# Mutating a three-helix minibinder against an archaeal SRPBCC family protein

The target was an SRPBCC family protein from Archaea. Its binding site centered on a largely hydrophobic helical stretch, flanked by loops with both charged and nonpolar side chains.

Target sequence: MRGWPFYADNSVVIDAPKEVVWKAISSPGNLNDSHPFCLENKVLNWPGEESVDTLEYLNGFVIVRRFQTWDEGDGYSLMTGREGGRQSFVKWEISEVSAERTLLKITVHPHLLSDRNRITASLAYLFYIRPKLRKYLFSVTRGFAWQIKNKKKIPRNHFGEHPWFS

Starting minibinder, 69 residues: DDDADGNFTPEEFQEFVDAFLKFMKKKNGGEVPTDEELRELRRLAKKFVAYLNKKYGKDIEAFFKAFFQ

The two are predicted to dock like this:
């Protein structure tokens, strides 16, 4: 069944060649250095389309990332959520803007709607969920840009706290 | 954080739904909503967001259970 028709995305242009950005998003354990809400990123299997890792957020919330596709140099897609819980589809894409500039875009497709209270669910999604996801993705994309520029681990909550993950 | 007191009555929710549907009808018909209509929609949306944030702000699973499961 097709998922919820709404998605949330954010993107950033990073002042680095595509190959550098690819290394930053494809190295095992990369969330430890670049994700401002990451307490711990543990690799279970890496790299490629069968990759699996876990992300523990600063507030102790833990998700598992199970990769679906792996397009070497261009991006990847994965399913993520609590083990045994609802899963969201996430796509990471990089594209060349110029030889020294790369666009990183992250898109989240949240899991299925209930058919019940569709207007209520749509209003809650449009006015509450999607803005908070966009804020989250702002911090994550800029975390990679910051890490690449500064070449060190991004401080926790560098772009501010997030009510769901800090 | 919350922009309002976090209370949101069933009557206010119905007003929010009505205001949103009116906005969508105008937008789909190529009309421009009035300043008053936009102000009222914004006011109700802020109250709704404040309510959700107060009740579910640190527990997204509880939110999804209440609204999508």
């Amino acid at each position: 069944m097709r998922g919820w028709p709404f998605y949330a995305d954010n993107s950033v242009v990073i002042d680095a060649p595509k190959e550098v950005v690819w290394k930053a998003i494809s190295s095992p354990g990369n969330l430890n250095d670049s994700h401002p809400f990451c307490l711990e990123n543990k690799v279970l299997n890496w790299p490629g389309e069968e990759s699996v890792d876990t992300l523990e957020y600063l507030n102790g919330f833990v998700i598992v990332r199970r990769f679906q596709t792996w397009d070497e140099g261009d991006g990847y897609s994965l399913m993520t959520g609590r083990e045994g819980g609802r899963q969201s589809f996430v796509k990471w894409e990089i594209s060349e803007v110029s030889a020294e500039r790369t666009l990183l875009k992250i898109t989240v497709h949240p899991h299925l709607l209930s058919d019940r209270n569709r207007i209520t669910a749509s209003l809650a999604y449009l006015f509450y969920i999607r803005p908070k996801l966009r804020k989250y993705l702002f911090s994550v994309t800029r975390g990679f840009a910051w890490q690449i520029k500064n070449k060190k681990k991004i401080p926790r909550n560098h772009f501010g706290e997030h009510p769901w993950f800090s | 954080d919350d922009d309002a007191d976090g209370n949101f009555t069933p009557e206010e929710f119905q007003e929010f739904v009505d205001a949103f549907l009116k906005f969508m009808k105008k937008k789909n018909g190529g009309e421009v909503p009035t300043d008053e209509e936009l102000r009222e929609l914004r006011r109700l949306a802020k109250k709704f967001v404040a309510y959700l944030n107060k009740k579910y702000g640190k527990d997204i699973e509880a939110f999804f259970k209440a609204f999508f499961q």

At the outset, the binder's first two helices lay against target residues from I119 to Y128, while its third helix and tail also reached target R82, L113, I129 and W164. Each variant was made from the working design, meaning the best one so far, and compared with it. Mutations always refer to the binder. All structures and effects on binding were computational predictions, and none was measured.

## F20Y + L52M

Binder F20, in helix 1, rested against target L123, L126 and F127, while L52, in helix 2, touched target A124 and Y128. The double mutation ranked about level with the working design and was not kept.

The pose shifted, with Y20 retaining the same partners and M52 touching only target Y128. Tyrosine preserves the aromatic ring and methionine remains hydrophobic, which probably explains the tolerance.

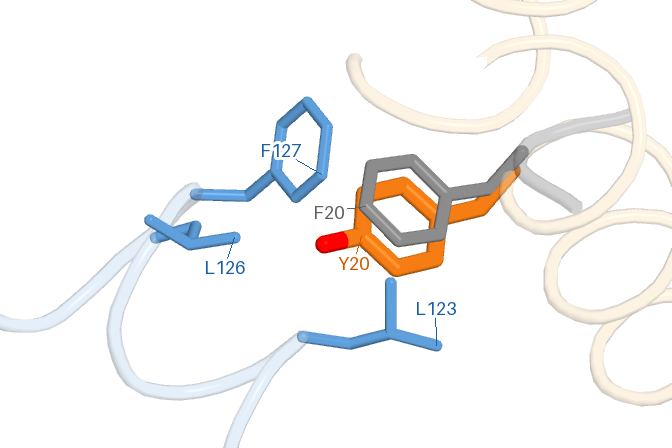
F20Y with the old side chain in gray, the new one in orange, and target L123, L126 and F127 in blue. Here and below, any dashes link polar atoms that lie close in one sampled model; the text counts only contacts that most of the models share.

## F48Q

The ring of binder F48, in helix 2, covered target L123 and A124. Replacing it with glutamine was predicted to destabilize the complex severely.

No reliable pose emerged, but the loss belonged to this one mutation. A polar amide is likely a poor substitute against leucine and alanine, whose side chains offer it no hydrogen bonds in exchange for shedding water.

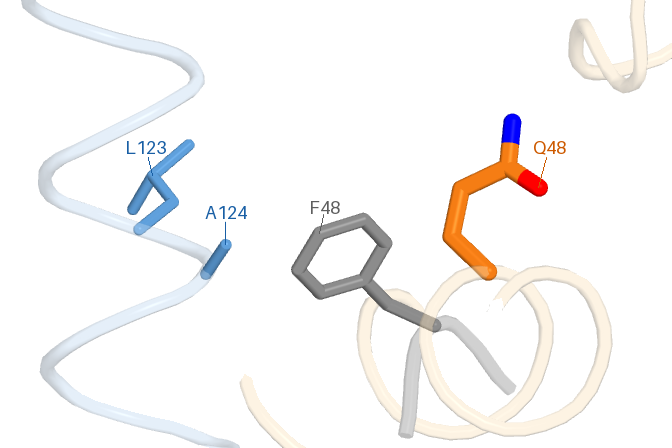
F48Q overlaid on the working design's pose, beside target L123 and A124.

## E61I

In helix 3, binder E61 lay against target R82 and formed a salt bridge with it. Isoleucine left the ranking essentially unchanged, so glutamate stayed.

In a shifted pose, I61 touched the target's F61 and R82. Either the new nonpolar contact made up for the lost charge pair, or that pair had contributed little.

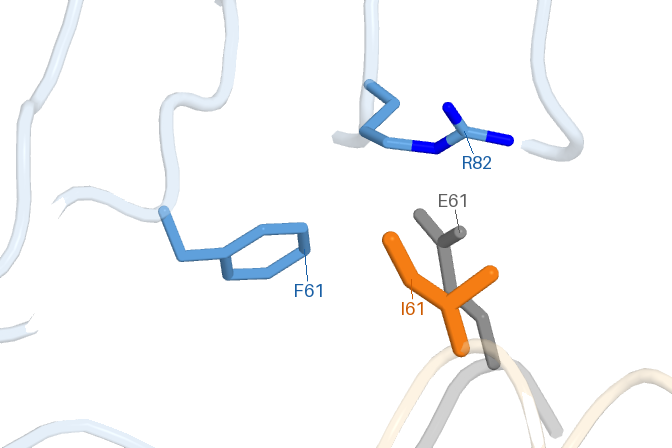
E61I next to the target's F61 and R82.

## F13Y + N53F + Y56I

Binder F13, in helix 1, contacted target T120. In helix 2, N53 touched target Y128, and Y56 had no consistent partner. Together, the three mutations ranked lower.

The binder's placement became uncertain. An added hydroxyl at position 13 or a bulky ring at 53 may have crowded the interface, but the effects could not be separated.

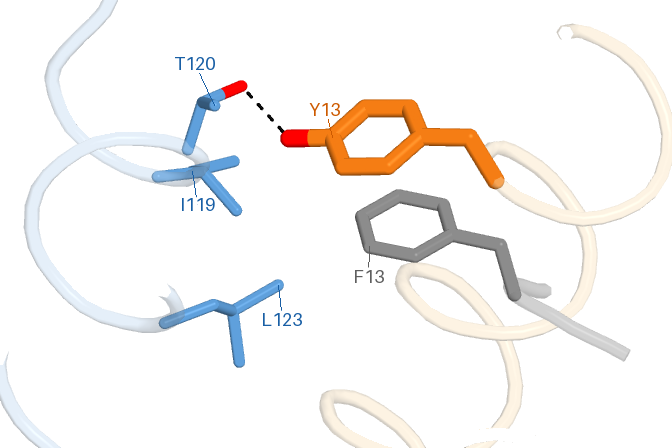
F13Y with target I119, T120 and L123.

## F13L + F48M

This variant exchanged two binder rings for nonaromatic hydrophobic side chains: F13, against target T120, and F48, against target L123 and A124. The pair was predicted to destabilize the complex.

There was no dependable pose to inspect. Both positions stayed nonpolar, which suggests that shape mattered as well as hydrophobicity at one or both.

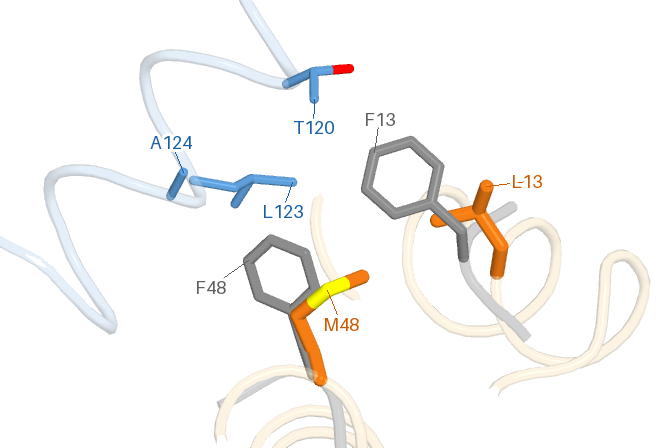
F13L and F48M placed on the working design's pose, with target T120, L123 and A124.

## F20E + V49L

Binder F20 sat on target L123, L126 and F127, and V49, in helix 2, met target F127 and Y128. With glutamate and leucine in their places, the variant ranked far lower.

Its binding geometry was unresolved. A carboxylate on such a greasy patch is the likeliest cause, since burying an unpaired charge is costly, although the larger leucine may also have fitted badly.

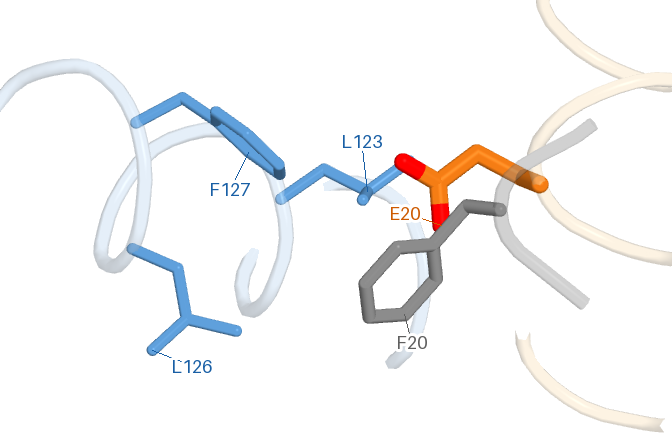
F20E superimposed on the working design's pose, near target L123, L126 and F127.

## V17W + F68W + Q69D

Binder V17, in helix 1, touched target I119. In the tail, F68 leaned on target L113, and Q69 only grazed target R86. The predicted effect of changing all three was destabilizing.

New contacts could not be assigned with confidence. The two tryptophans may have needed more room than was available, and a contribution from the added negative charge could not be excluded.

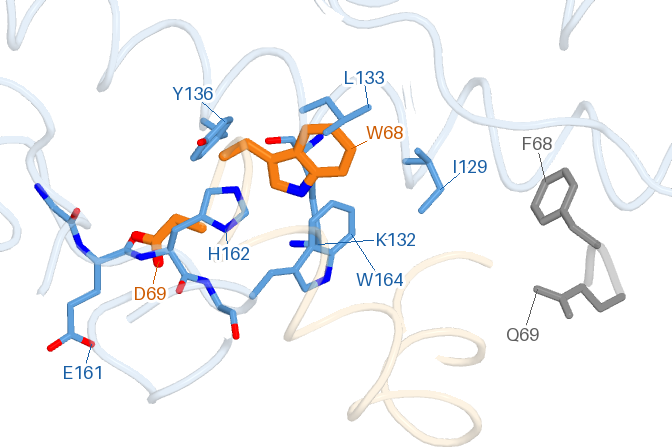
F68W and Q69D overlaid on the working design's pose, with target residues including I129, K132, Y136 and W164.

## L52R + E61L

Binder L52 lay over target A124 and Y128, while E61 paired with target R82. This combination fell far down the ranking.

No trustworthy pose was found. Because the similar E61I had been tolerated alone, suspicion falls mainly on L52R, which would bring a long, charged side chain onto the hydrophobic target helix.

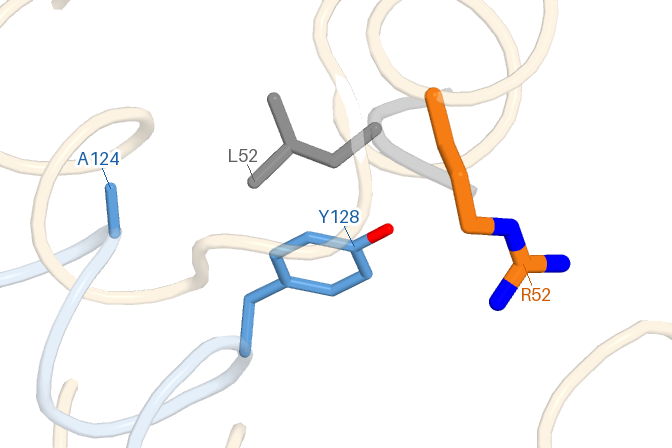
L52R set on the working design's pose, beside target A124 and Y128.

## F20I + K58F + I60W

Binder F20 covered target L123, L126 and F127, loop residue K58 had no regular target contact, and I60, in helix 3, touched target W164. Mutating the three was predicted to destabilize the complex greatly.

The pose was too uncertain to explain why. Branched isoleucine might not replace the flat ring at position 20, or tryptophan might be too large at 60.

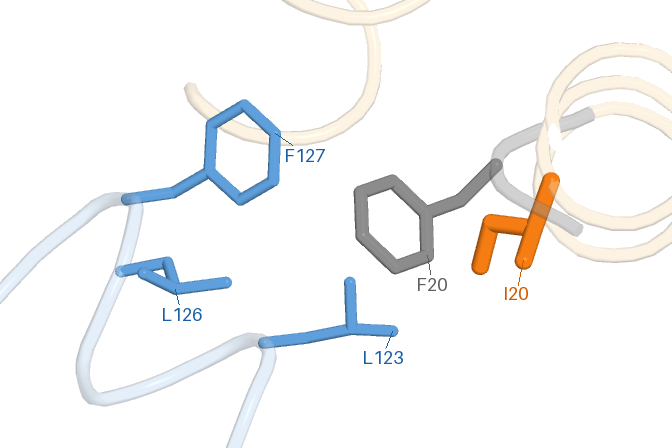
F20I mapped onto the working design's pose, with target L123, L126 and F127.

## F13S + V49H + F68N

These mutations spanned the binder: F13 faced target T120, V49 faced target F127 and Y128, and F68 faced target L113. The variant ranked below the working design.

It settled into no convincing pose. All three replacements were more polar, so a loss of hydrophobic packing is plausible, without any one being singled out.

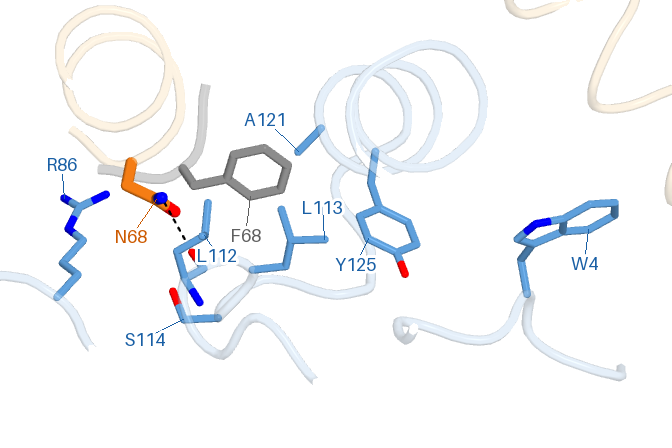
F68N among target residues including L112, L113, S114 and A121.

## E61D

Binder E61, the salt-bridge partner of target R82, was shortened by one methylene group. Predicted stability hardly moved, and the mutation was not adopted.

The pose adjusted, and D61 kept both the packing and the salt bridge with target R82. Taken with E61I, this suggested that the position had no strict requirement for either length or charge.

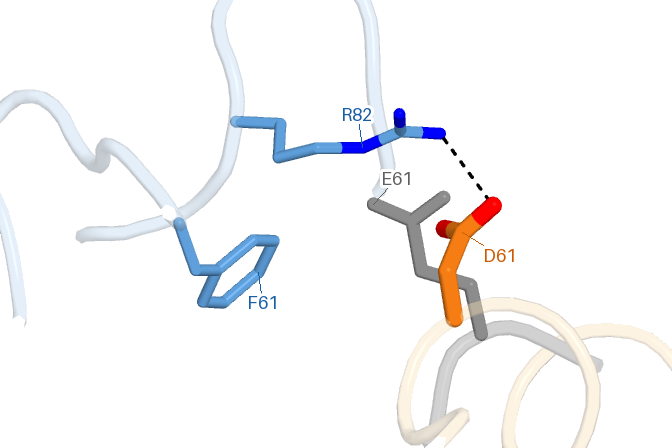
E61D alongside the target's F61 and R82.

## N53F + E61Y + F68D

Before mutation, binder N53 touched target Y128, E61 paired with target R82, and F68 rested on target L113. The new combination was predicted to destabilize the complex.

Its contacts remained uncertain. Aspartate would be a poor partner for the target leucine, but N53F had also appeared in an earlier lower-ranking variant, so position 68 was not the only suspect.

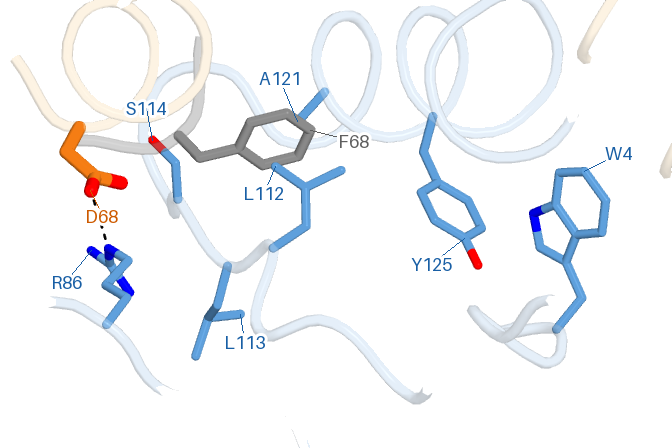
F68D with target residues including R86, L112, L113 and A121.

## V17F + A45G + K58A

Binder V17 contacted target I119, A45 in helix 2 sat against target F127, and K58 had no steady partner. A lower ranking followed from this set.

The binder could not be placed reliably. Glycine removes a packing methyl group and tends to loosen helices, while phenylalanine could overfill the space at position 17. Either might have contributed.

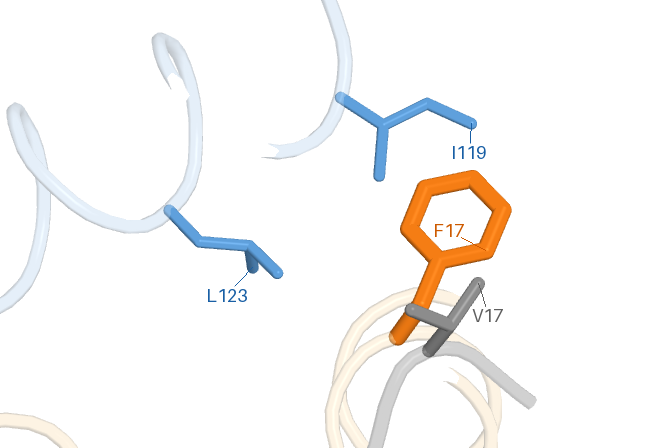
V17F near target I119 and L123.

## F13M

Binder F13, the helix 1 residue against target T120, became methionine. This mutation was predicted to stabilize the complex, and the variant became the working design.

M13 still touched target T120, but the pose shifted and binder F64 gained contact with target L112. A flexible, unbranched side chain may have let the binder settle more favorably. Tyrosine, leucine and serine had been tried here only alongside other mutations, so they offered no clean comparison.

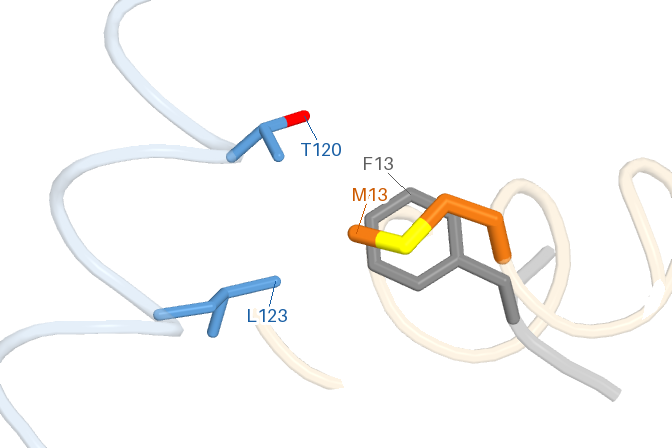
F13M beside target T120 and L123.

## Q69R

The binder's terminal Q69 made only glancing contact with target R86 and L113. With arginine there, the variant ranked about the same and was set aside.

R69 sat close to target R116, another positive charge, while binder F64 picked up contact with target I129. Repulsion may have offset any benefit from that packing.

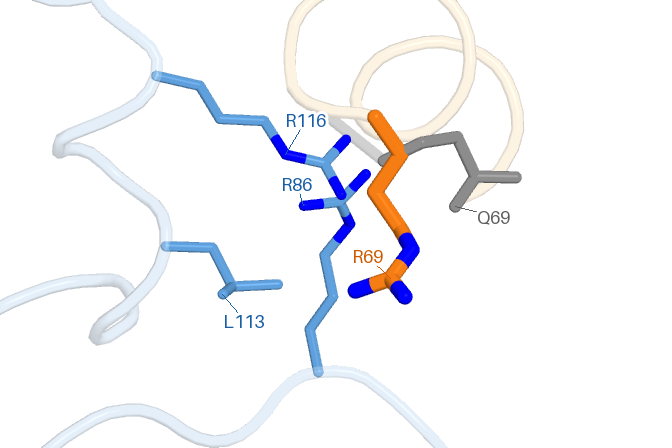
Q69R with target R86, L113 and R116.

## E36A + F63L + Q69R

Binder E36, in helix 2, had no persistent target contact. F63, in helix 3, lay against target A124, Y128 and I129, and Q69 brushed target R86 and L113. The variant ranked higher, and all three mutations joined F13M in the working design.

A36 still had no steady partner, and L63 kept target Y128 and I129. R69 now made a backbone hydrogen bond to target R86, formed a backbone-to-backbone one with target L113, and lay against target D115. Binder V49 and N53 gained contact with target Y128, as did L52 with target A124, while binder A66 lost a backbone hydrogen bond to target R116.

Since Q69R alone had been neutral, the gain apparently required at least one of its companions. Perhaps the smaller leucine let helix 2 and the tail reseat, though no variant isolated that effect.

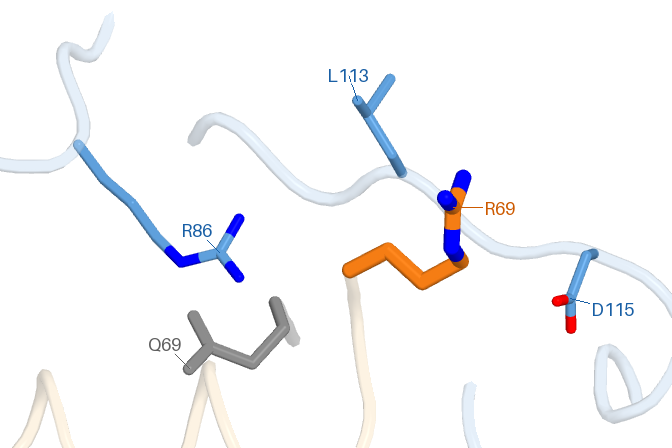
Q69R with target R86, L113 and D115.

## N53D + I60P

By this point binder N53 both touched and hydrogen-bonded to target Y128, and I60 rested on target W164. The two mutations were predicted to stabilize the complex further and were carried forward.

D53 preserved both interactions with target Y128 and added a salt bridge to target K132. P60 stayed against target W164. Aspartate supplies a charge with almost no change in shape, and proline often suits the first turn of a helix, so either or both could have helped.

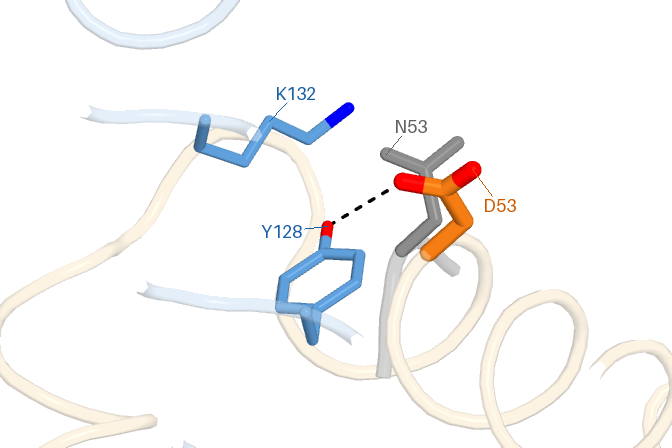
N53D next to target Y128 and K132.

## D53E + F68L

Binder D53 engaged target Y128 and K132, while F68 now nestled among target F6, L112, L113, S114, A121 and I129. Changing them to glutamate and leucine ranked far lower, and neither change was kept.

E53 retained the packing, hydrogen bond and salt bridge, but L68 reached only target F6, H111 and L113. Binder F64 also lost target R86, L112 and I129. Binder L63 did gain target W164, and R69 gained a backbone hydrogen bond with target L112. The pattern points to the missing ring at 68 disturbing the surrounding packing, though a cost from the longer glutamate remained possible.

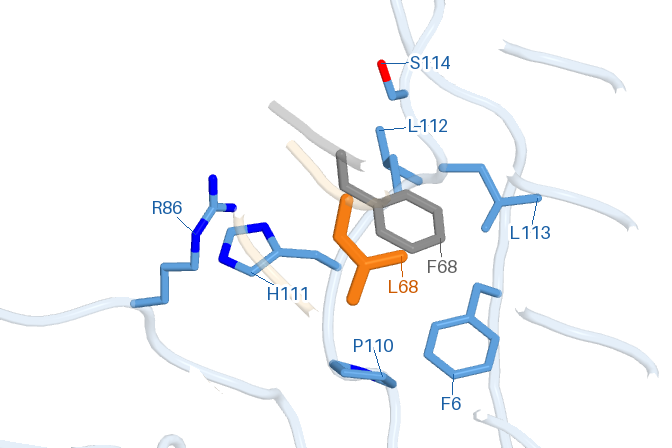
F68L among target residues including F6, H111, L112 and L113.

## F13M + E36A + N53D + I60P + F63L + Q69R

The best design overall carried these six mutations. It ranked far higher than the starting binder, and its interface was predicted with confidence.

Final sequence: DDDADGNFTPEEMQEFVDAFLKFMKKKNGGEVPTDAELRELRRLAKKFVAYLDKKYGKDPEALFKAFFR

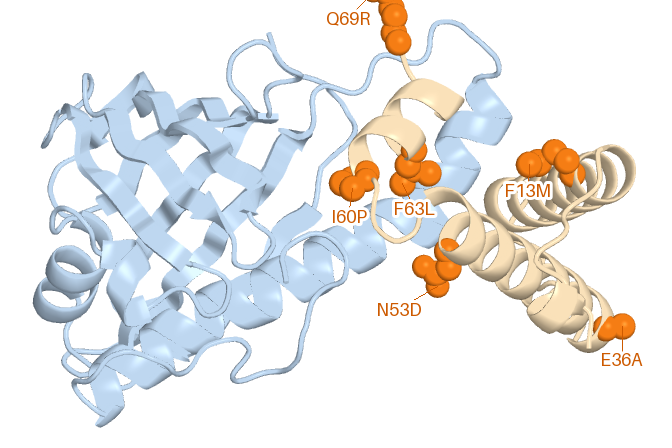
The whole final complex, with the target in pale blue, the binder in pale orange and the side chains that differ from the start as orange spheres.

## What the predictions favored

The predictions favored a hydrophobic binder face around target L123, A124, F127 and Y128. Aromatic F16, F20 and F48 carried much of it in the model, with smaller A45, V49, L52 and L63 filling in. Binder V17 and L21 covered target I119, and methionine was preferred to phenylalanine at position 13, opposite target T120.

A second aromatic cluster, binder F64, F67 and F68, spanned the target helix and its neighboring loops. Around it, the favored design placed a compact proline at 60 against target W164, an acidic residue at 53 against target Y128 and K132, and arginine at 69, which combined backbone hydrogen bonds with a salt bridge to target D115. Those three choices were supported only in combinations. Binder position 61 was permissive, accepting glutamate, aspartate or isoleucine.

The clearest thing to avoid was polar glutamine in place of binder F48. With less certainty, since the mutations came in groups, the predictions also disfavored charges at 20 or 52, large rings at 17 or 53, and replacing the phenylalanine at 68, even with another hydrophobic residue.